A single tryptophan sits in a loop at the binding site of this bacterial 2'-5' RNA ligase family protein, on a surface that mixes aromatic rings with a few charged side chains. The partner is a helical minibinder of 70 residues.

Target sequence: MPNSIAQSALGVTVPEAEPWVKDLRERYDPTAAAGVPAHITVLFPFISPDLITDSDFAKATDTFQRFHPFEFRLEQIDRFPESLYFVPEPNEPFISLTEAIVREFPEYPPYGGKFPKIIPHLTVANRSAELSTIAETELSAIMKDLGPIHAVCNVVELYENSTGHWRWAQSFPLKDGV

Starting binder sequence: SVEPIIMYEKLMMFPGNPDELVEKAENVKKDFGPDSETFQFLKELLEDLAEEQGGEAKENFKAALKILEE

Here is the predicted structure of the unmutated complex.
């Protein structure tokens, strides 16, 4: 069945987080069922997969190759009324990735230009206030047992939903060996 | 605040899934009063998205908006 408008997103997948969050996300975050692993969004929405050109891929490749891999931690858990998420530390390198790619694709402002700030985050729960309260209790116990998540960003991934669910489309590695 | 961003992400990940959008609206309506910041932000966001999007996505955002208006 054709989608009304096919979409794409640029993000940093965080496989190091999966032992902490995979089961929680499956229960409390509908994006997991939609096909998206644990991630920190860099730019959404990005170019429709029907419109992405080889020139667009080359430009994205060149942009992300200007960044070296960086380490980060997921330790701080924050809560909104209906969501639960990690705040990555440091967050500045993620903001820099978004600023760089938007500079090259100014027609794709973060979140359609609806928000004044870039706030990197990894969502764990996003259904209801009650389920986010339950998720917070469960995640706090996991964090007490396993400690903070230590991760490396070395690639930005493109995901797209032209098939009716989200799937990996392309990787944009950061600069190695420098 | 990141709260509006996460709400936007939820809505825009599921423009072709009316059940997920309706569920979000039902949960916000159950958990918050119509004068609350969260309720009013969702309502405004759905109004904007329904205006901006076409086809099935537009109709799905309108259906979720109707839940808040009931």
């Amino acid at each position: 069945m054709p989608n009304s408008i096919a979409q794409s997103a640029l993000g940093v997948t965080v496989p190091e987080a999966e032992p902490w969050v995979k089961d929680l996300r499956e229960r409390y975050d509908p994006t997991a069922a939609a096909g998206v692993p644990a991630h920190i969004t860099v730019l959404f929405p990005f170019i429709s997969p029907d419109l992405i050109t080889d020139s667009d891929f080359a430009k994205a490749t060149d942009t992300f190759q200007r960044f070296h891999p960086f380490e980060f931690r997921l330790e701080q858990i924050d809560r909104f009324p209906e969501s639960l998420y990690f705040v990555p530390e440091p967050n500045e390198p993620f903001i820099s990735l978004t600023e760089a790619i938007v500079r090259e694709f100014p027609e794709y402002p973060p979140y359609g230009g609806k928000f004044p700030k870039i706030i990197p985050h990894l969502t764990v729960a996003n259904r209801s206030a009650e389920l986010s309260t339950i998720a917070e209790t469960e995640l706090s116990a996991i964090m007490k047992d396993l400690g903070p998540i230590h991760a490396v960003c070395n690639v930005v991934e493109l995901y797209e939903n032209s098939t009716g669910h989200w799937r990996w489309a392309q990787s944009f590695p950061l600069k190695d060996g420098v | 605040s990141v709260e509006p961003i996460i709400m936007y992400e939820k809505l825009m990940m599921f423009p072709g899934n009316p059940d997920e959008l309706v569920e979000k609206a039902e949960n916000v309506k159950k958990d918050f009063g119509p004068d609350s910041e969260t309720f009013q932000f969702l309502k405004e966001l759905l109004e904007d998205l329904a205006e901006e999007q076409g086809g099935e996505a537009k109709e799905n955002f309108k259906a979720a908006l109707k839940i808040l208006e009931e």

That tryptophan is the target's Trp166. The binder's first helix lies across it and the target's Phe44, Tyr85, Tyr111, Phe115 and His121. The second helix faces the target's Glu82 and Arg127, and the third reaches its Lys114. All structures and changes in binding described here are computed, and none has been checked by measurement. Each variant is made from the reference, the best design so far, and replacements are carried forward only when the variant outranks it.

## Position 13, glutamine

M13Q, in the binder's first helix, is predicted to be tolerated, with no gain. Methionine lies against the target's Thr31, Phe44 and Trp166. Glutamine keeps Phe44 and forms a hydrogen bond to Thr31, but loses the tryptophan. The new polar contact may offset the lost nonpolar one.

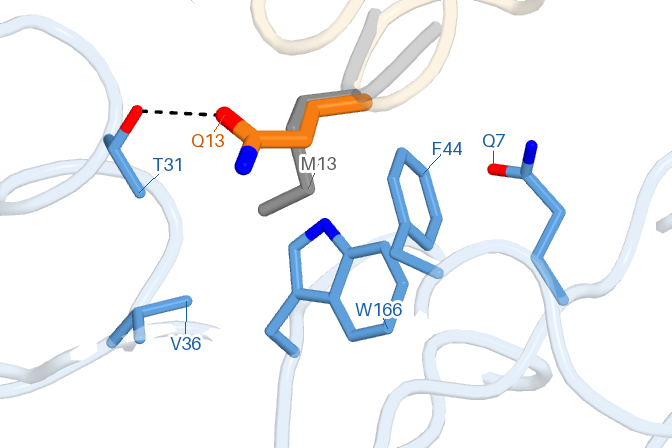
Binder replacement M13Q near the target's Thr31, Phe44 and Trp166, with the old side chain in gray, the new one in orange and target residues in blue. In every panel, a dashed line is a polar contact in that particular model; the text counts only contacts that most of the models share.

## Position 3, aspartate

E3D, near the start of the first helix, leaves the prediction about level. Glutamate touches the target's Phe80 and Pro81, while the shorter aspartate reaches only Phe80. The binder's Val2 also slips off the target's Tyr85, Ile119 and His121, so this end of the helix seems able to shift at little cost.

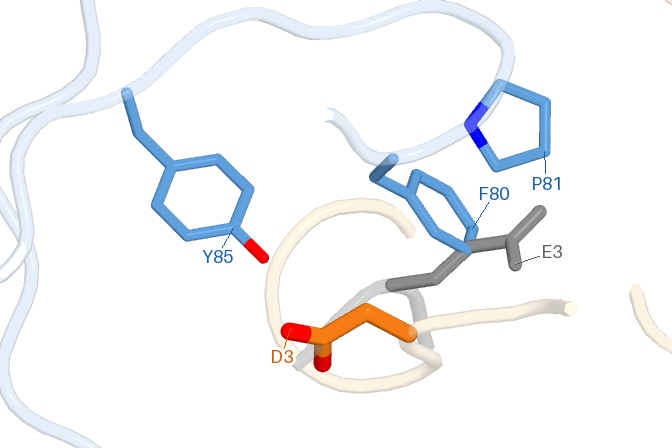
Binder replacement E3D with the target's Phe80, Pro81 and Tyr85.

## Position 6, threonine

With I6T in the first helix, the design is about as likely to bind, by the model. Isoleucine rests against the target's Ser83, Tyr85 and His121. Threonine gives up the rings but hydrogen-bonds to Ser83, and a backbone hydrogen bond to the target's Asn126 appears. This spot apparently accepts either kind of chemistry.

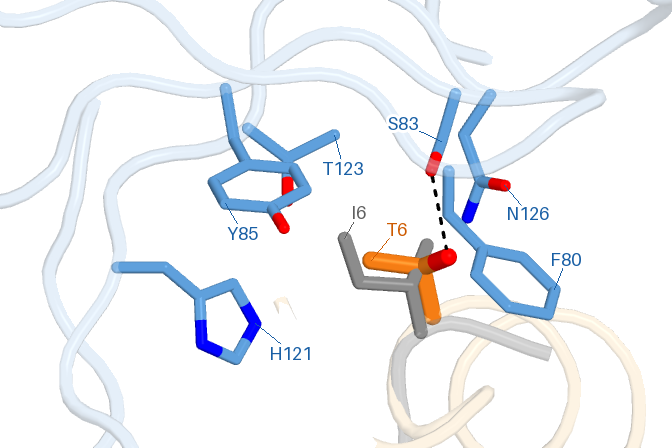
Binder replacement I6T among the target's Ser83, Tyr85, His121 and Asn126.

## Position 20, methionine

The predicted effect of E20M, in the second helix, is neutral. Glutamate's salt bridge with the target's Arg127 gives way to a methionine contact with the target's Pro30. The binder's Lys10 leaves Pro30 and also moves away from Arg127, and relief of that like-charge pairing may help pay for the lost bridge.

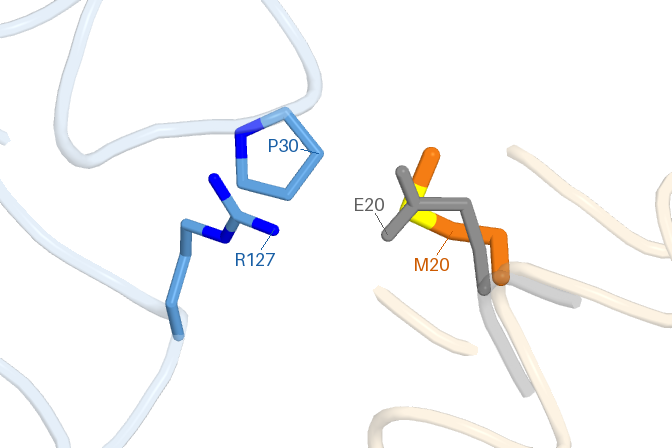
Binder replacement E20M beside the target's Pro30 and Arg127.

## Position 55, histidine

G55H, in the loop after the third helix, is predicted to be damaging. Neither residue holds a lasting contact with the target, and the loss of contact between the binder's Glu3 and the target's Pro81 also occurs harmlessly with M13Q. The contacts therefore offer no explanation. Glycine may allow a backbone turn that histidine makes less easily.

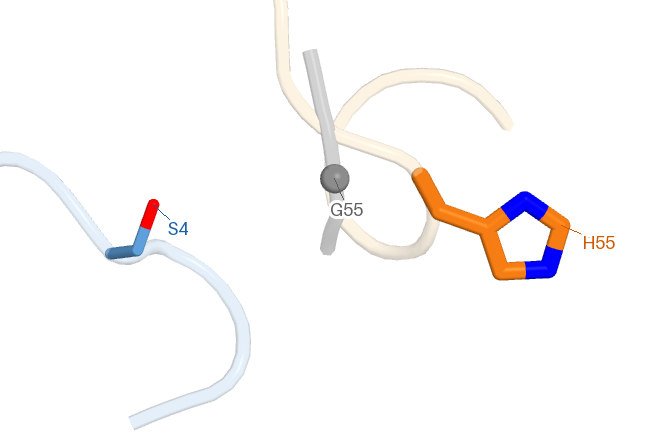
Binder replacement G55H with the target's Ser4.

## Position 8, valine

Y8V, in the middle of the first helix, comes out roughly even in the prediction. Tyrosine spreads over the target's Phe44, Pro45, Tyr111, Lys114 and Phe115, of which valine retains only Tyr111. Neighbours may compensate, as the binder's Met12 picks up Pro45 and its Glu3 picks up Phe115. The starting design is still the reference.

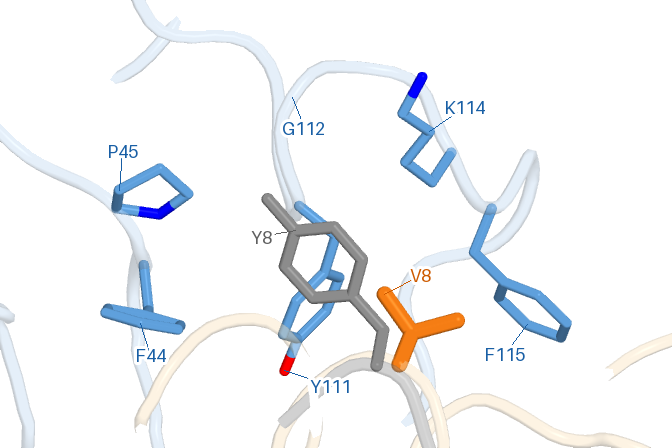
Binder replacement Y8V facing the target's Phe44, Pro45, Tyr111, Lys114 and Phe115.

## Position 2, alanine

V2A, at the tip of the first helix, makes the design more likely to bind, by the model. Valine touches the target's Phe80, Tyr85, Ile119 and His121. Alanine stays against Tyr85 and His121 and gains a backbone hydrogen bond to Tyr85. Next door, the binder's Glu3 now hydrogen-bonds to the backbone of the target's Glu82 and Ser83.

The smaller side chain probably lets the helix tip settle where these polar groups can meet. This variant becomes the reference.

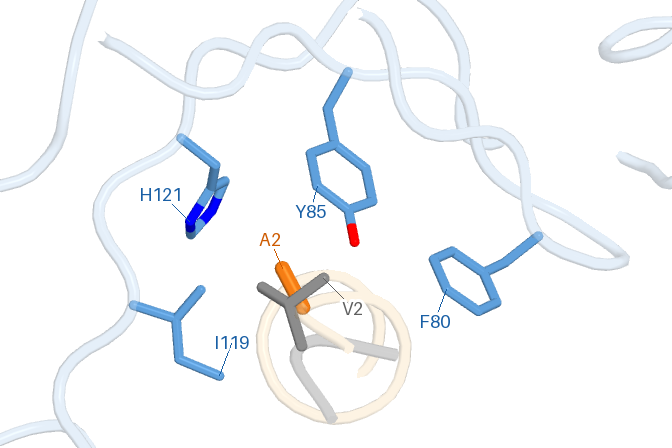
Binder replacement V2A among the target's Phe80, Tyr85, Ile119 and His121.

## Position 52, leucine

For E52L, in the third helix, the predicted effect is negative. Glutamate forms a salt bridge with the target's Lys114, whereas leucine finds no stable partner. The binder's Ile6 also loses the target's Ser83. The likely cost is the broken charge pair, for which a hydrocarbon side chain offers nothing in return here.

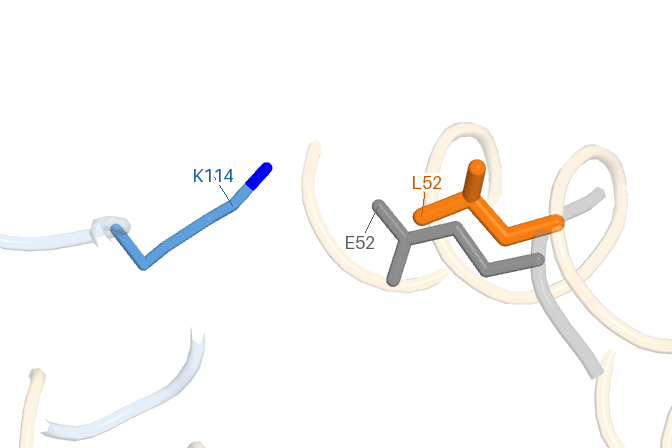
Binder replacement E52L opposite the target's Lys114.

## Position 13, leucine

M13L makes no appreciable difference to the prediction. Leucine meets the same target residues as methionine: Thr31, Phe44 and Trp166. Taken with the glutamine variant, this suggests that several medium-sized side chains will serve, all of them touching Phe44.

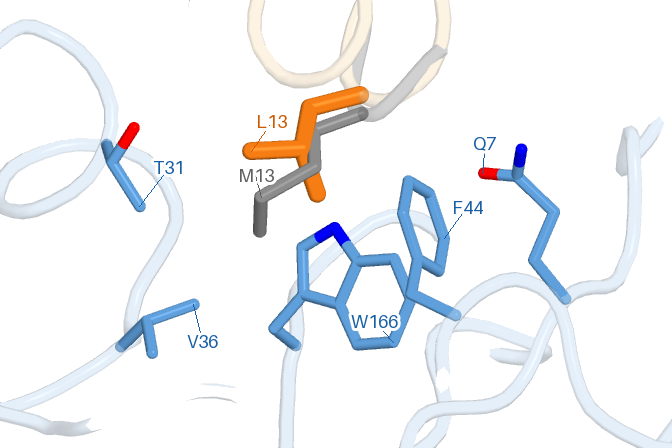
Binder replacement M13L against the target's Thr31, Phe44 and Trp166.

## Position 28, isoleucine

V28I, in the second helix, is predicted to be tolerated without advantage. Valine only grazes the target's Glu82, and the longer isoleucine makes firmer contact. Extra hydrocarbon beside an acidic residue presumably earns little, since it cannot satisfy the carboxylate.

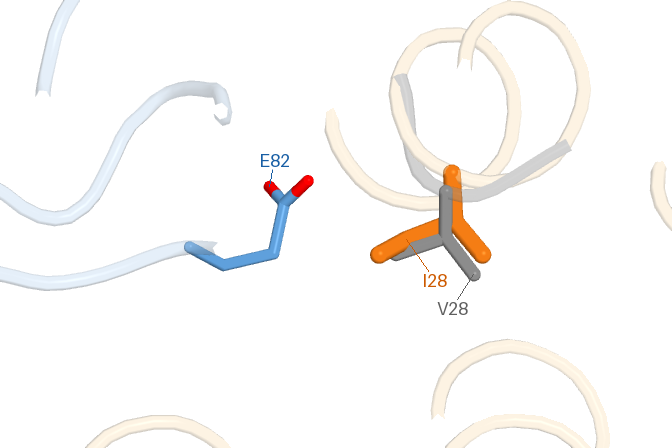
Binder replacement V28I next to the target's Glu82.

## Position 5, valine

I5V, in the first helix, finishes about level with the reference in the prediction. Isoleucine sits against the target's Tyr111, Phe115 and Ile119. Valine keeps both aromatic partners and exchanges Ile119 for the target's His121. Either branched, nonpolar side chain appears to suit this patch.

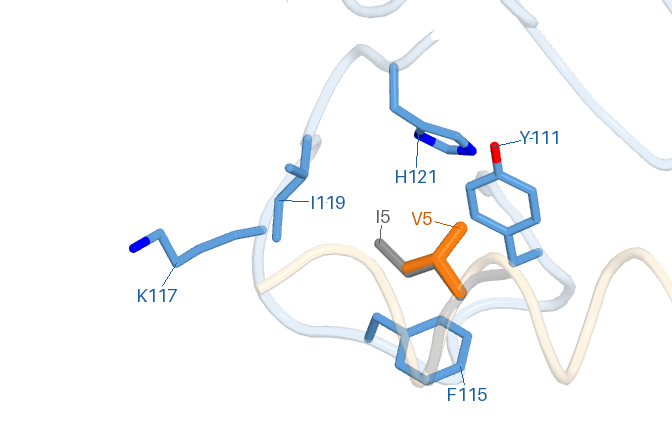
Binder replacement I5V with the target's Tyr111, Phe115, Ile119 and His121.

## Position 14, histidine

By the model, F14H at the end of the first helix leaves binding about as likely as before. Phenylalanine covers the target's Pro30, Thr31 and Ala34, all in a helix, while the smaller and more polar histidine touches only Pro30. A ring against the proline may be all that is needed.

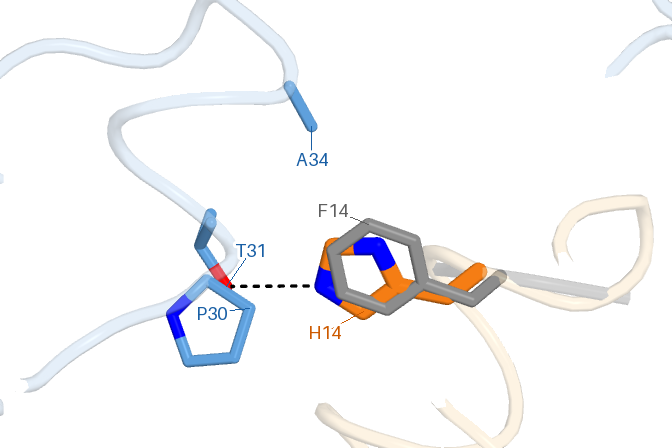
Binder replacement F14H beside the target's Pro30, Thr31 and Ala34.

## Position 15, leucine

P15L, in the loop after the first helix, comes out ahead in the prediction. Both proline and leucine lie against the target's Gln7. Elsewhere, the binder's Lys10 gains a hydrogen bond to the backbone of the target's Asn126, and its Tyr8 loses the target's Phe44.

These contacts do not clearly account for the gain. Removing proline may free the loop, or leucine may fit better against the target's N-terminal segment. The new reference carries V2A/P15L.

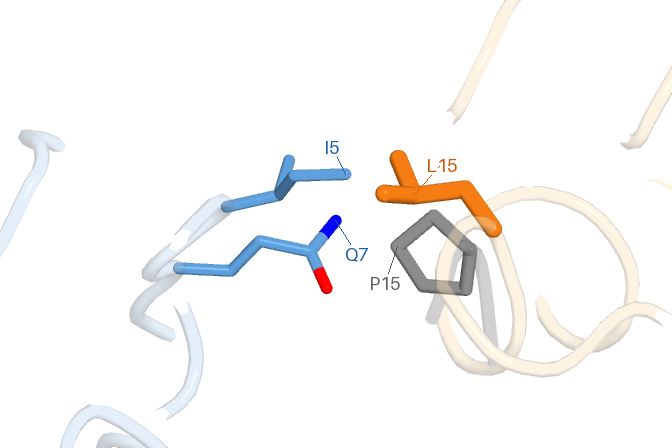
Binder replacement P15L near the target's Ile5 and Gln7.

## Positions 18 and 32, arginine and histidine

P18R/F32H is predicted to be advantageous. Position 18, in the second helix, has no sustained target contact as either proline or arginine. In the loop after that helix, phenylalanine lies against the target's Pro81 and Glu82, whereas histidine hydrogen-bonds to Glu82. The binder's Lys24 takes over from its Lys10 in bonding to the backbone of the target's Asn126, and its Tyr8 regains the target's Phe44.

A hydrogen-bond donor plausibly suits the carboxylate better than a phenyl ring does, but arginine could also act through the binder's fold or charge. Neither replacement is tested alone, so the credit belongs to the pair. Both enter the reference.

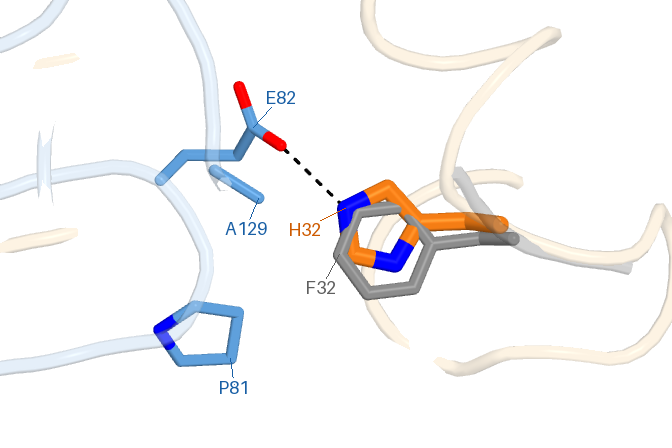
Binder replacement F32H with the target's Pro81, Glu82 and Ala129.

## Positions 2 and 27, asparagine and glutamine

With A2N/N27Q, the design is less likely to bind, by the model. In the reference, the binder's Ala2 nestles against the target's Tyr85, Ile119 and His121, with a backbone hydrogen bond to Tyr85. Asparagine loses all of this and touches Phe80 instead, while the binder's Glu3 loses its hydrogen bonds to the target's Ser83. In the second helix, Gln27 stays against the target's Ser128 but bonds to Glu82 in place of the Arg127 backbone.

A displaced helix tip would fit the earlier preference for alanine over valine, although the two replacements cannot be separated. Neither is kept.

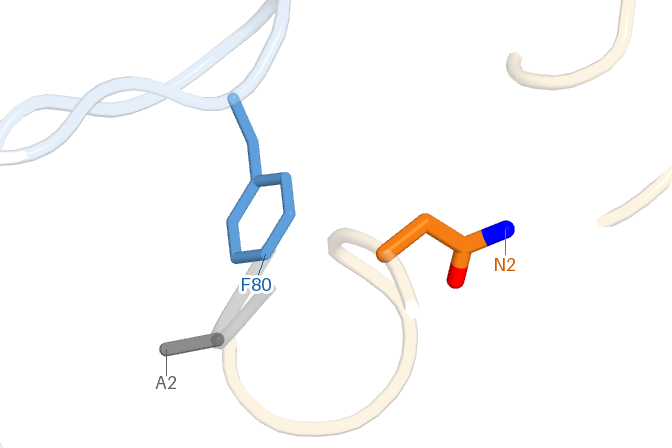
Binder replacement A2N near the target's Phe80, with the old binder laid onto the new pose.

## What the target wants

The best design overall carries V2A/P15L/P18R/F32H. It comes out far ahead of the start in the prediction, and its interface is modelled with confidence.

Final binder sequence: SAEPIIMYEKLMMFLGNRDELVEKAENVKKDHGPDSETFQFLKELLEDLAEEQGGEAKENFKAALKILEE

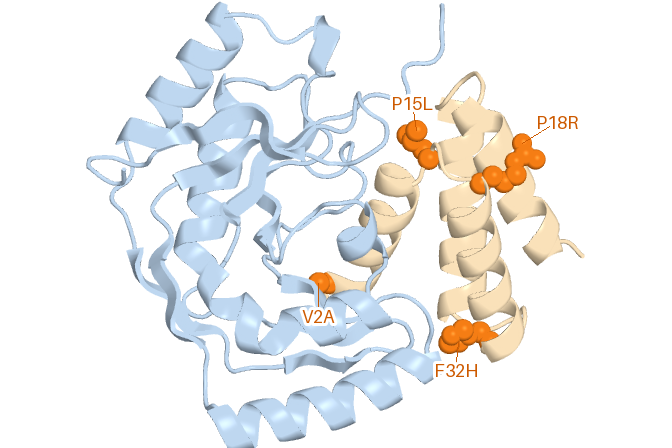
The whole final complex, with the target in pale blue, the binder in pale orange and side chains that differ from the start as orange spheres.

The binder's first helix carries most of the modelled interface. The predictions favor a small residue at position 2, with alanine against the target's Tyr85 and Glu3 bonding to the target's Glu82 and Ser83. The binder's Ile5, Ile6, Tyr8, Met13 and Phe14 cover the target's aromatic and nonpolar surface, and each tolerates a smaller or more polar substitute when changed singly. The binder's Glu9 hydrogen-bonds to the target's Thr41, Tyr111 and His121, though its importance is untested. Just past the helix, leucine is preferred to proline at position 15.

Around that helix, the predictions favor polar and charged partners. Glutamate at position 52 pairs with the target's Lys114, and histidine at 32 bonds to the target's Glu82, a choice supported only together with arginine at 18. The binder's Glu20 and Glu23 bridge to the target's Arg127, although position 20 also accepts methionine. The model argues against bulk at position 2, leucine in place of the acid at 52, histidine in place of the loop glycine at 55, and the combination A2N/N27Q.